The target is a SiaC family regulatory phosphoprotein from Reichenbachiella sp.

Target sequence: MKINSDTNLYYLNPTGSTPSIRIDSKLGVLEISGVSAPDDPLSFYGHLYTLLSKFEEEELQVIDVKIALKKIIDSQSYLFILIKRLISFSKAGKQINISWYYEKNAEEILLTGKDISQQYNYPFQFKEVFKINYELLKAG

Starting nanobody binder, numbered sequentially like the target: QVQLVESGGGLVRTGGSLRLSCAASGSSLSYLIIKWYRQAPGLQREWIATILNPRYKVYASSVEGRFTGSRENEETVYLYLNNLEPEDTAVYYCEVFSLRTMEDYWGQGTQVTVSS

Computed backbone of the complex, before any changes:
Amino acid sequence: MKINSDTNLYYLNPTGSTPSIRIDSKLGVLEISGVSAPDDPLSFYGHLYTLLSKFEEEELQVIDVKIALKKIIDSQSYLFILIKRLISFSKAGKQINISWYYEKNAEEILLTGKDISQQYNYPFQFKEVFKINYELLKAG
Amino acid sequence: QVQLVESGGGLVRTGGSLRLSCAASGSSLSYLIIKWYRQAPGLQREWIATILNPRYKVYASSVEGRFTGSRENEETVYLYLNNLEPEDTAVYYCEVFSLRTMEDYWGQGTQVTVSS
């Protein structure tokens, strides 16, 4: 017998232009860390959007979302779409906690998070850090 | 503008198979995410499958291994229902979401009834 461990778990290694992704739909975890500058942002974020459907399967869940991007290039609208999808789970009774990490002096990143939070009238926790790398979220 | 029509529902005996279809008119299914839901009388709507393209598909645990989604062309998506049980009796809906316009479209549903 082989346990199908990939139905609830997903991990993508980062590249110089794409962030790392970690999803655990049973524990209610989504972590996005690194650089968001994909060559094909529609395909990249479309796949991620598709994977989020596994959160619909779990009842009465807290979803902890951690977004730690040091650069966002030509993909800001897809982050709006992704976060809209995540917030929509609250209508089904889930609690959605969004933590937005930004490096000190990375004003563009901080403002992007604030713009998304304001557009959807949904509170984020903004967390200033010294440096973003994939190990930052691993410690939490 | 996308308009959706589901078809392929019907009455089938336990252990049988059906093929549901969701056809778009007025637009292509490119860059659309297809989601399948079902709703039995008196119960909450249940997500069962999400399909972006032949490579990226996700299924609910309750149907994985028995149901298979397929995107055969730019106008039609299929959901193959195998090894059906009475518990699969429901109205099946497709929903299409456009990543380009952020718009949702729903079909009217197709009834699947599984008899013992």
């Amino acid at each position: 017998m082989k346990i199908n461990s990939d139905t609830n778990l997903y991990y993508l290694n980062p590249t110089g232009s794409t962030p790392s992704i970690r999803i655990d739909s049973k524990l209610g975890v989504l972590e996005i860390s690194g650089v968001s500058a994909p060559d094909d942002p529609l395909s990249f974020y479309g796949h991620l959007y598709t994977l989020l459907s596994k959160f619909e399967e779990e009842e009465l869940q807290v979803i902890d979302v951690k977004i730690a991007l040091k650069k966002i290039i030509d993909s800001q609208s897809y982050l709006f779409i992704l976060i809209k999808r995540l917030i929509s789970f609250s209508k089904a009774g889930k609690q959605i906690n969004i933590s937005w990490y930004y490096e000190k002096n990375a004003e563009e990143i901080l403002l992007t998070g604030k713009d998304i939070s304001q557009q959807y009238n949904y509170p984020f926790q903004f967390k200033e850090v010294f440096k973003i790398n994939y190990e930052l979220l691993k410690a939490g | 503008q996308v308009q959706l029509v589901e078809s392929g529902g019907g009455l089938v005996r336990t252990g049988g198979s059906l093929r549901l279809s969701c056809a778009a008119s007025g637009s292509s299914l490119s860059y659309l995410i297809i989601k399948w839901y079902r709703q039995a009388p008196g119960l909450q709507r249940e997500w069962i499958a999400t399909i972006l393209n032949p490579r990226y598909k996700v299924y609910a645990s309750s149907v994985e291994g028995r149901f298979t989604g397929s995107r055969e062309n730019e106008e039609t998506v299929y959901l193959y229902l195998n090894n059906l049980e009475p518990e699969d009796t429901a109205v099946y809906y497709c929903e299409v979401f456009s990543l380009r316009t952020m718009e949702d479209y729903w079909g009217q549903g197709t009834q699947v009834t599984v008899s013992s």

All structures here are computed, and whether an edit strengthens, weakens or maintains binding is a prediction, not a measurement.

Q: My colleague expects that changing the binder's tyrosine 56 to asparagine, valine 58 to alanine and phenylalanine 97 to methionine weakens binding relative to the starting design, our reference. Do the predictions agree?

A: Yes, they do. In CDR2, Asn56 adds a hydrogen bond to target His47, but Ala58 only grazes target Thr50, where valine lay against Thr50, Leu51 and Lys54. In CDR3, Met97 keeps target Ile81 but trades Tyr49 for Arg85. Lost packing may outweigh the gains, which include new salt bridges elsewhere, though no single edit can be blamed.

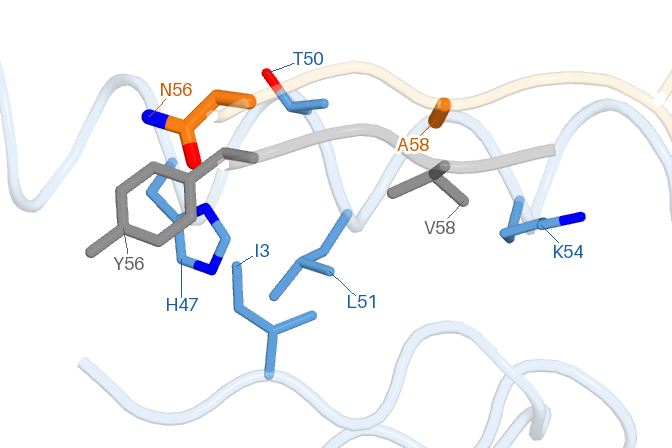
Tyrosine 56 to asparagine and valine 58 to alanine near target His47, Thr50, Leu51 and Lys54, with old side chains gray, new ones orange and target residues blue. Only one of the repeated predictions is pictured each time, with dashes for its possible hydrogen bonds; the text counts only contacts that most of the models share.

Q: Evaluate leucine 99 to methionine in the binder's CDR3: better, worse or equivalent?

A: Better, by prediction. Leucine touched target Leu42 and Tyr49, while methionine reaches Leu42, Tyr45, Gly46, Tyr78 and Ile81. Its longer, flexible chain probably fits this hydrophobic patch more fully. This candidate becomes the reference.

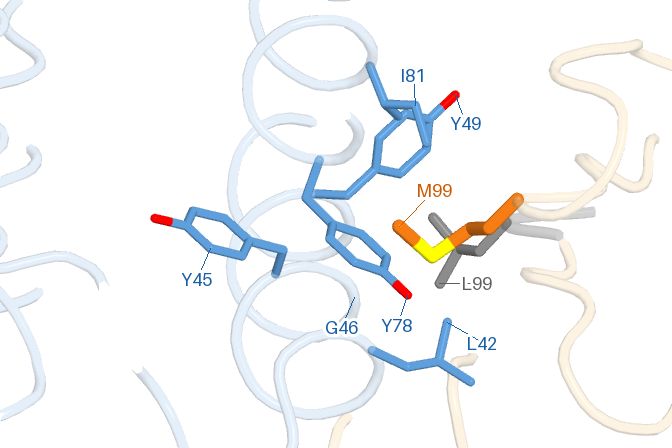
Leucine 99 to methionine among target Leu42, Tyr45, Gly46, Tyr49, Tyr78 and Ile81.

Q: My supervisor asked me to check: does changing the binder's tyrosine 56 to histidine improve on the reference?

A: No, they are predicted to be on par. Histidine still rests against target His47 and adds a hydrogen bond to it. That bond may merely replace one to water, and the edit is not kept.

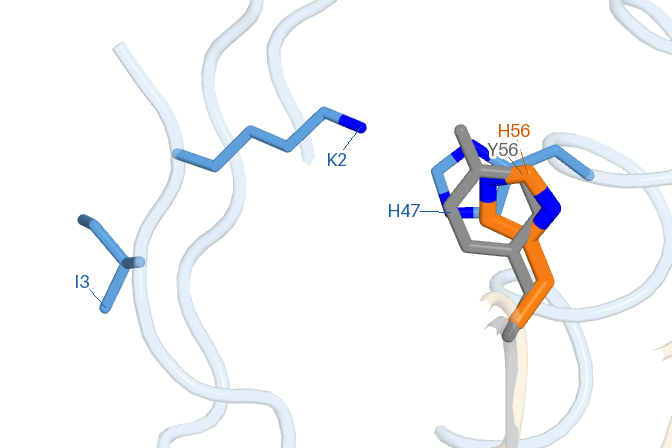
Tyrosine 56 to histidine beside target His47.

Q: Is my colleague right to expect poorer binding from tyrosine 56 to arginine?

A: Yes, predicted binding is far poorer. The binder's tyrosine leaned on target His47, but with arginine no reliable bound arrangement emerges. A long, positively charged side chain may be hard to accommodate here.

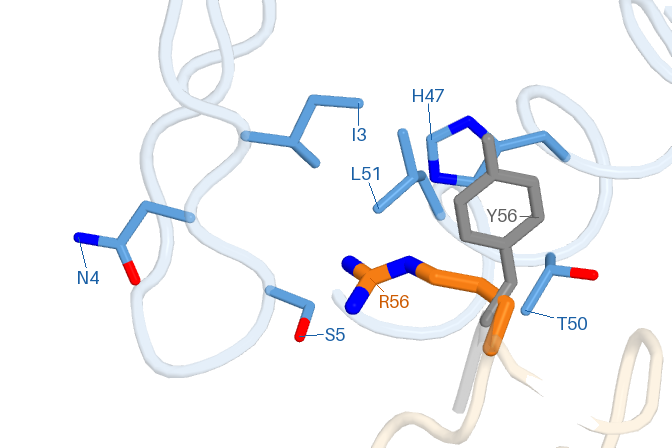
Tyrosine 56 to arginine, overlaid on the reference pose near target His47, Thr50 and Leu51.

Q: How does the binder's tyrosine 56 to isoleucine rate: better, worse or equivalent?

A: Better, in the model. Isoleucine keeps the contact with target His47 and also meets target Thr50. A compact, branched hydrophobic group seems to sit against this helix better than a ring does. The reference now carries Met99 and Ile56.

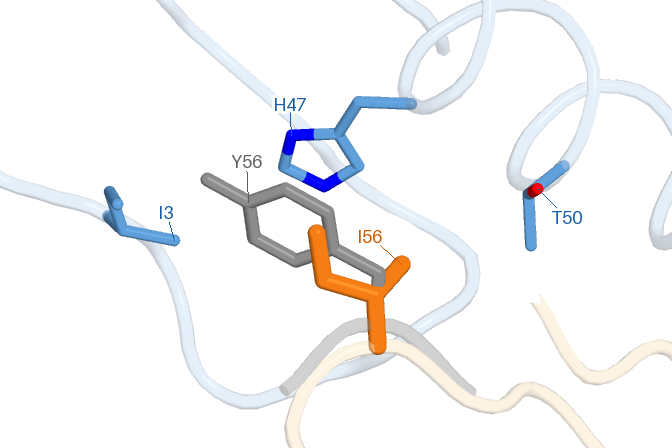
Tyrosine 56 to isoleucine beside target His47 and Thr50.

Q: Could you check whether leucine 52 to isoleucine, tyrosine 59 to alanine and arginine 100 to proline together make a better binder?

A: No, the candidate is predicted to be much poorer. In the binder's CDR2, Leu52 covered target Gly46, His47 and Thr50, and the backbone of Tyr59 hydrogen-bonded to Lys54. In its CDR3, Arg100 touched target Leu42. The candidate cannot be placed with confidence, so altered branching, a lost ring and a stiffer loop all remain possible causes.

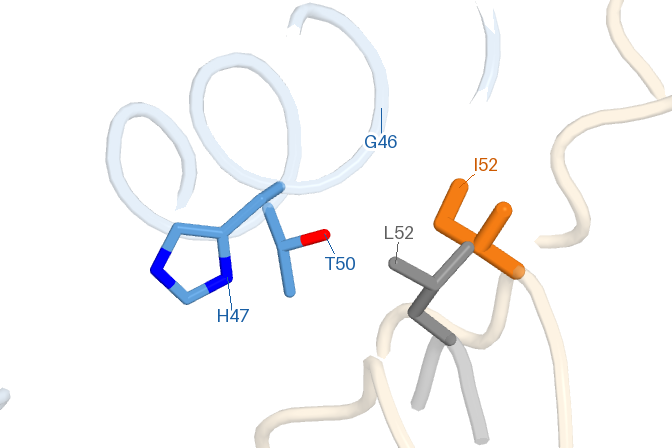
Leucine 52 to isoleucine near target Gly46, His47 and Thr50.

Q: My colleague thinks leucine 52 to aspartate, on its own, makes the binder poorer than the reference. What is your opinion?

A: The prediction agrees, by a wide margin. No trustworthy pose remains. Leucine lay over target Gly46, His47 and Thr50, where aspartate would probably bury a charge without a good partner.

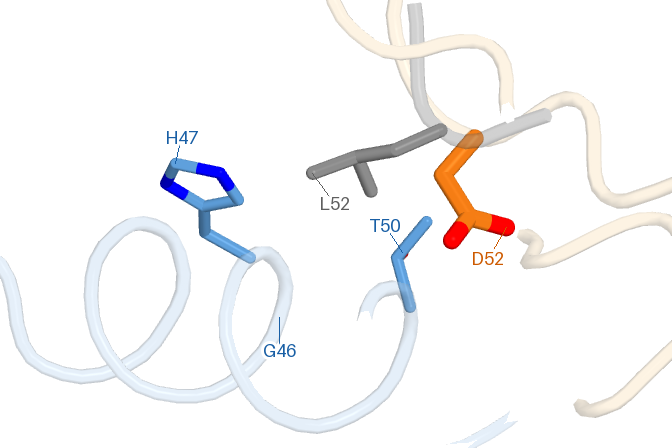
Leucine 52 to aspartate, overlaid on the reference pose beside target Gly46, His47 and Thr50.

Q: Evaluate the binder's isoleucine 56 to valine: better, worse or equivalent?

A: Equivalent, as computed. Valine also touches target His47 and Thr50, suggesting that the branched shape matters more than isoleucine's extra carbon. Ile56 stays.

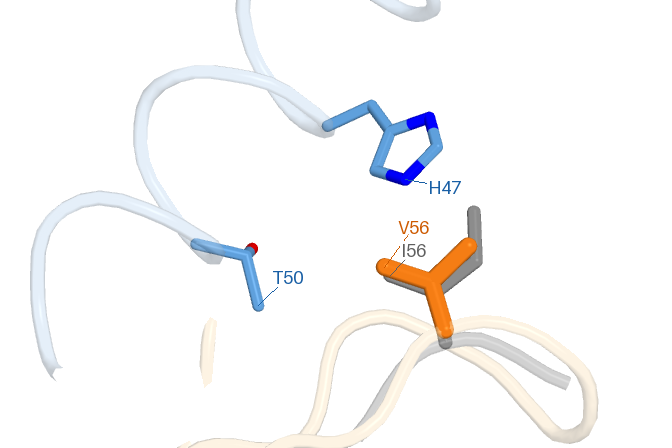
Isoleucine 56 to valine beside target His47 and Thr50.

Q: My supervisor asks about leucine 32 to tyrosine, methionine 102 to glutamate and glutamate 103 to aspartate together. Is this a better binder than the reference?

A: Yes, it is predicted to be. Binder positions 32 in CDR1 and 103 in CDR3 make no lasting target contact before or after. Glu102, in CDR3, keeps methionine's contact with target Ile81 and adds a salt bridge to Lys84. The bridge is a tempting explanation, but this candidate does not isolate it. All three edits join the reference.

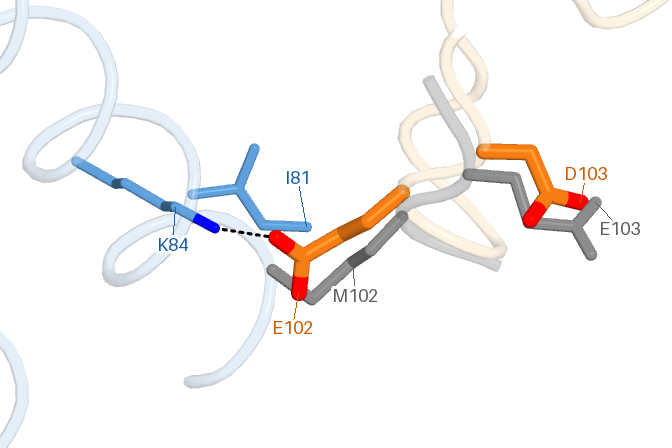
Methionine 102 to glutamate and glutamate 103 to aspartate, with target Ile81 and Lys84.

Q: Is it true, as my colleague suspects, that isoleucine 33 to asparagine in the binder's CDR1 weakens binding?

A: Yes, greatly, according to the prediction. Isoleucine sat against the ring of target Tyr49, and with asparagine the model finds no convincing complex. A polar amide is probably a poor substitute for that hydrophobic contact.

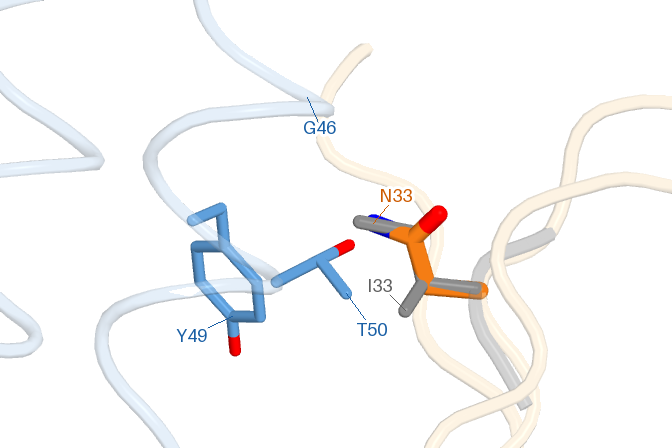
Isoleucine 33 to asparagine, overlaid on the reference pose near target Gly46, Tyr49 and Thr50.

Q: Is the binder better, worse or equivalent with glutamate 102 to glutamine?

A: Equivalent, by prediction. Glutamine still touches target Ile81 but gives up the salt bridge to Lys84. The bridge therefore looks dispensable, and the contacts leave the earlier three-edit gain unexplained. Glu102 stays.

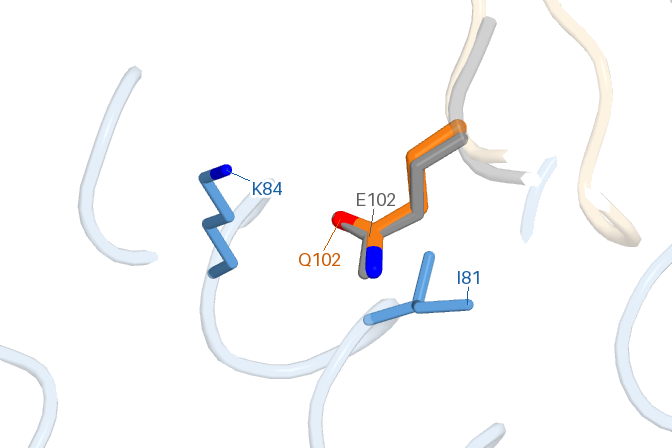
Glutamate 102 to glutamine beside target Ile81 and Lys84.

Q: I would be grateful for a check: does lysine 35 to tyrosine in the binder's CDR1 beat the reference?

A: No, it is predicted to bind far more poorly. Lysine hydrogen-bonded to target Tyr49, though it lay near the similarly charged Arg85. Tyrosine removes that repulsion and both touches and hydrogen-bonds to Arg85. However, the binder shifts, and its framework Tyr37 loses a hydrogen bond to target Glu56. The ring may be too bulky for the original fit.

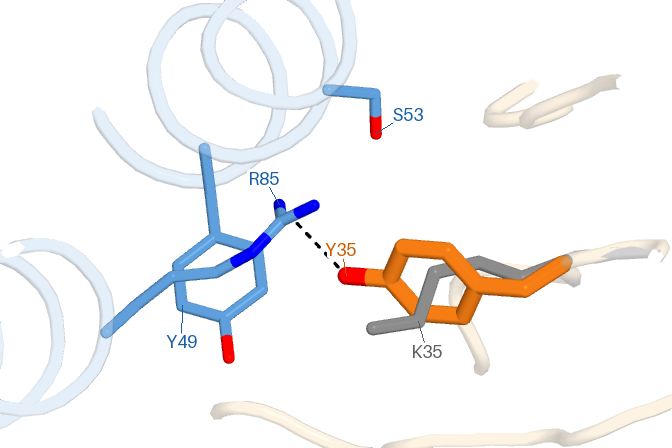
Lysine 35 to tyrosine near target Tyr49, Ser53 and Arg85.

Q: My colleague expects tyrosine 59 to tryptophan in the binder's CDR2 to weaken binding. Is that so?

A: No, modelled binding is comparable. Both residues hydrogen-bond to target Lys54 through their backbone, which probably explains why exchanging rings matters little. Tyr59 stays.

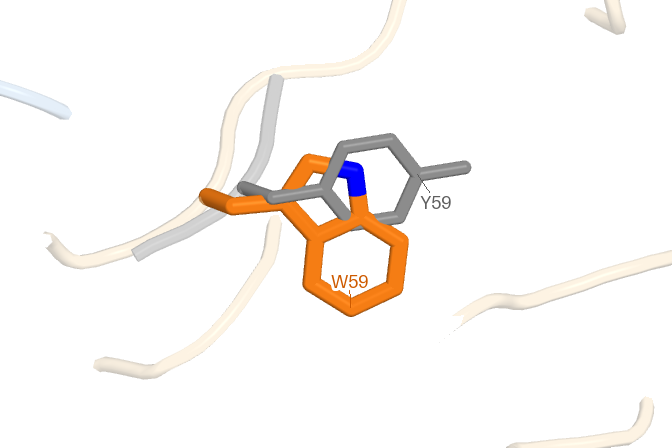
Tyrosine 59 to tryptophan, with no target residue near enough to draw.

Q: Evaluate the binder's lysine 35 to arginine, threonine 50 to aspartate and glutamate 102 to aspartate together: better, worse or equivalent?

A: Worse, as computed. Arg35 loses the hydrogen bond to target Tyr49 and remains near Arg85. Asp50, in CDR2, preserves contacts with target Thr50 and Ser53, as Asp102 does with Ile81 and Lys84. Binder Leu52 and Ile56 lose touch with target Thr50, while binder Ile33 gains it. Placing a charge beside that packed surface may be costly, but the edits cannot be separated.

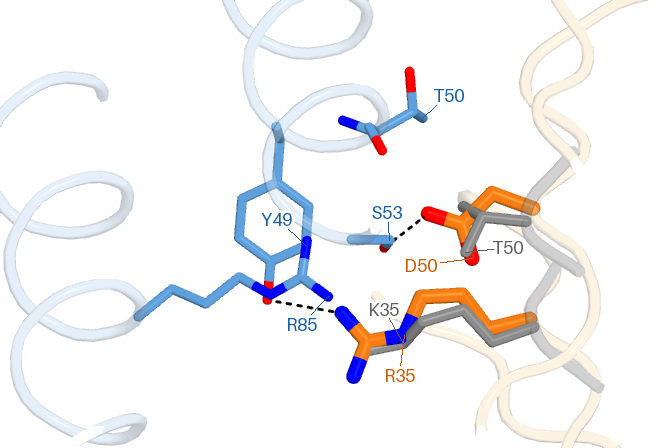
Lysine 35 to arginine and threonine 50 to aspartate near target Tyr49, Thr50, Ser53 and Arg85.

Q: My supervisor wonders whether isoleucine 56 to tyrosine, valine 58 to alanine and glutamate 102 to leucine together give a better binder. Do they?

A: No, a much poorer one is predicted. Binder Tyr56 keeps target His47 but loses Thr50, which binder Leu52 also releases and Ala58 only brushes. Leu102 keeps target Ile81 without the Lys84 bridge. Thinner packing around target Thr50 is a plausible cause, consistent with isoleucine's earlier advantage over tyrosine, though each edit's share is unknown.

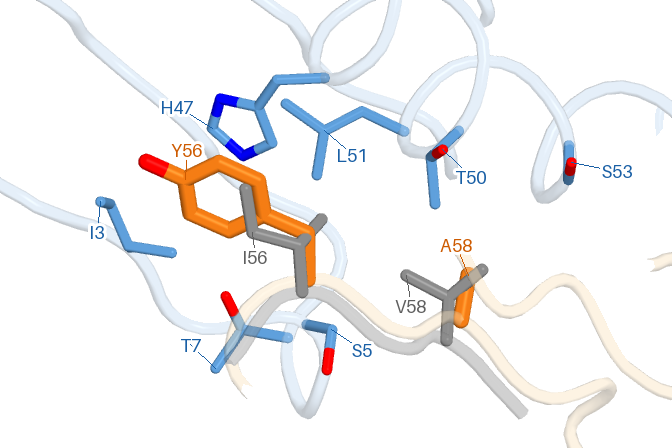
Isoleucine 56 to tyrosine and valine 58 to alanine near target His47, Thr50, Leu51 and Ser53.

The best design carries Tyr32, Ile56, Met99, Glu102 and Asp103. It has a confidently modelled interface and is predicted to bind far better than the starting nanobody.

Final sequence: QVQLVESGGGLVRTGGSLRLSCAASGSSLSYYIIKWYRQAPGLQREWIATILNPRIKVYASSVEGRFTGSRENEETVYLYLNNLEPEDTAVYYCEVFSMRTEDDYWGQGTQVTVSS

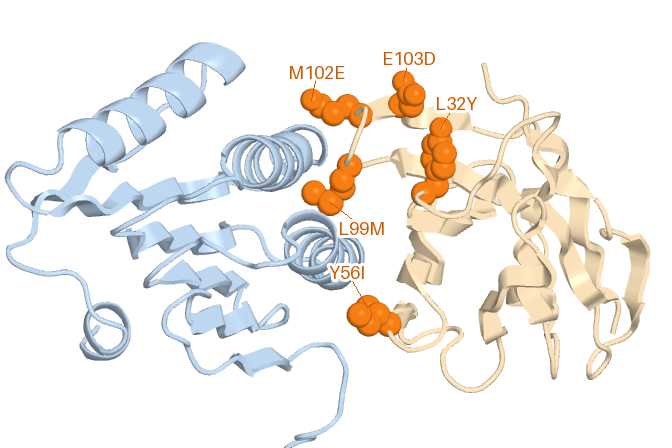
The final complex, with the target pale blue, the binder pale orange and side chains that differ from the start as orange spheres.

The predictions favor close hydrophobic packing against this target's helices. In the binder, that means methionine at 99 for the patch around target Tyr45, Tyr78 and Ile81, and Ile33 and Phe97 against target Tyr49. It also means Leu52, Val58 and isoleucine or valine at 56 along the stretch from target Gly46 to Thr50. Binder position 102 accepts glutamate or glutamine, and 59 accepts tyrosine or tryptophan.

Binder Tyr37, Trp47, Thr50 and Ser61 engage the stretch from target Ser53 to Glu57, although none was tested alone. The predictions argue against aspartate at binder position 52, arginine at 56, asparagine at 33 and tyrosine in place of Lys35, and less directly against alanine at 58. They give little reason to trade a snug fit for an extra hydrogen bond or salt bridge.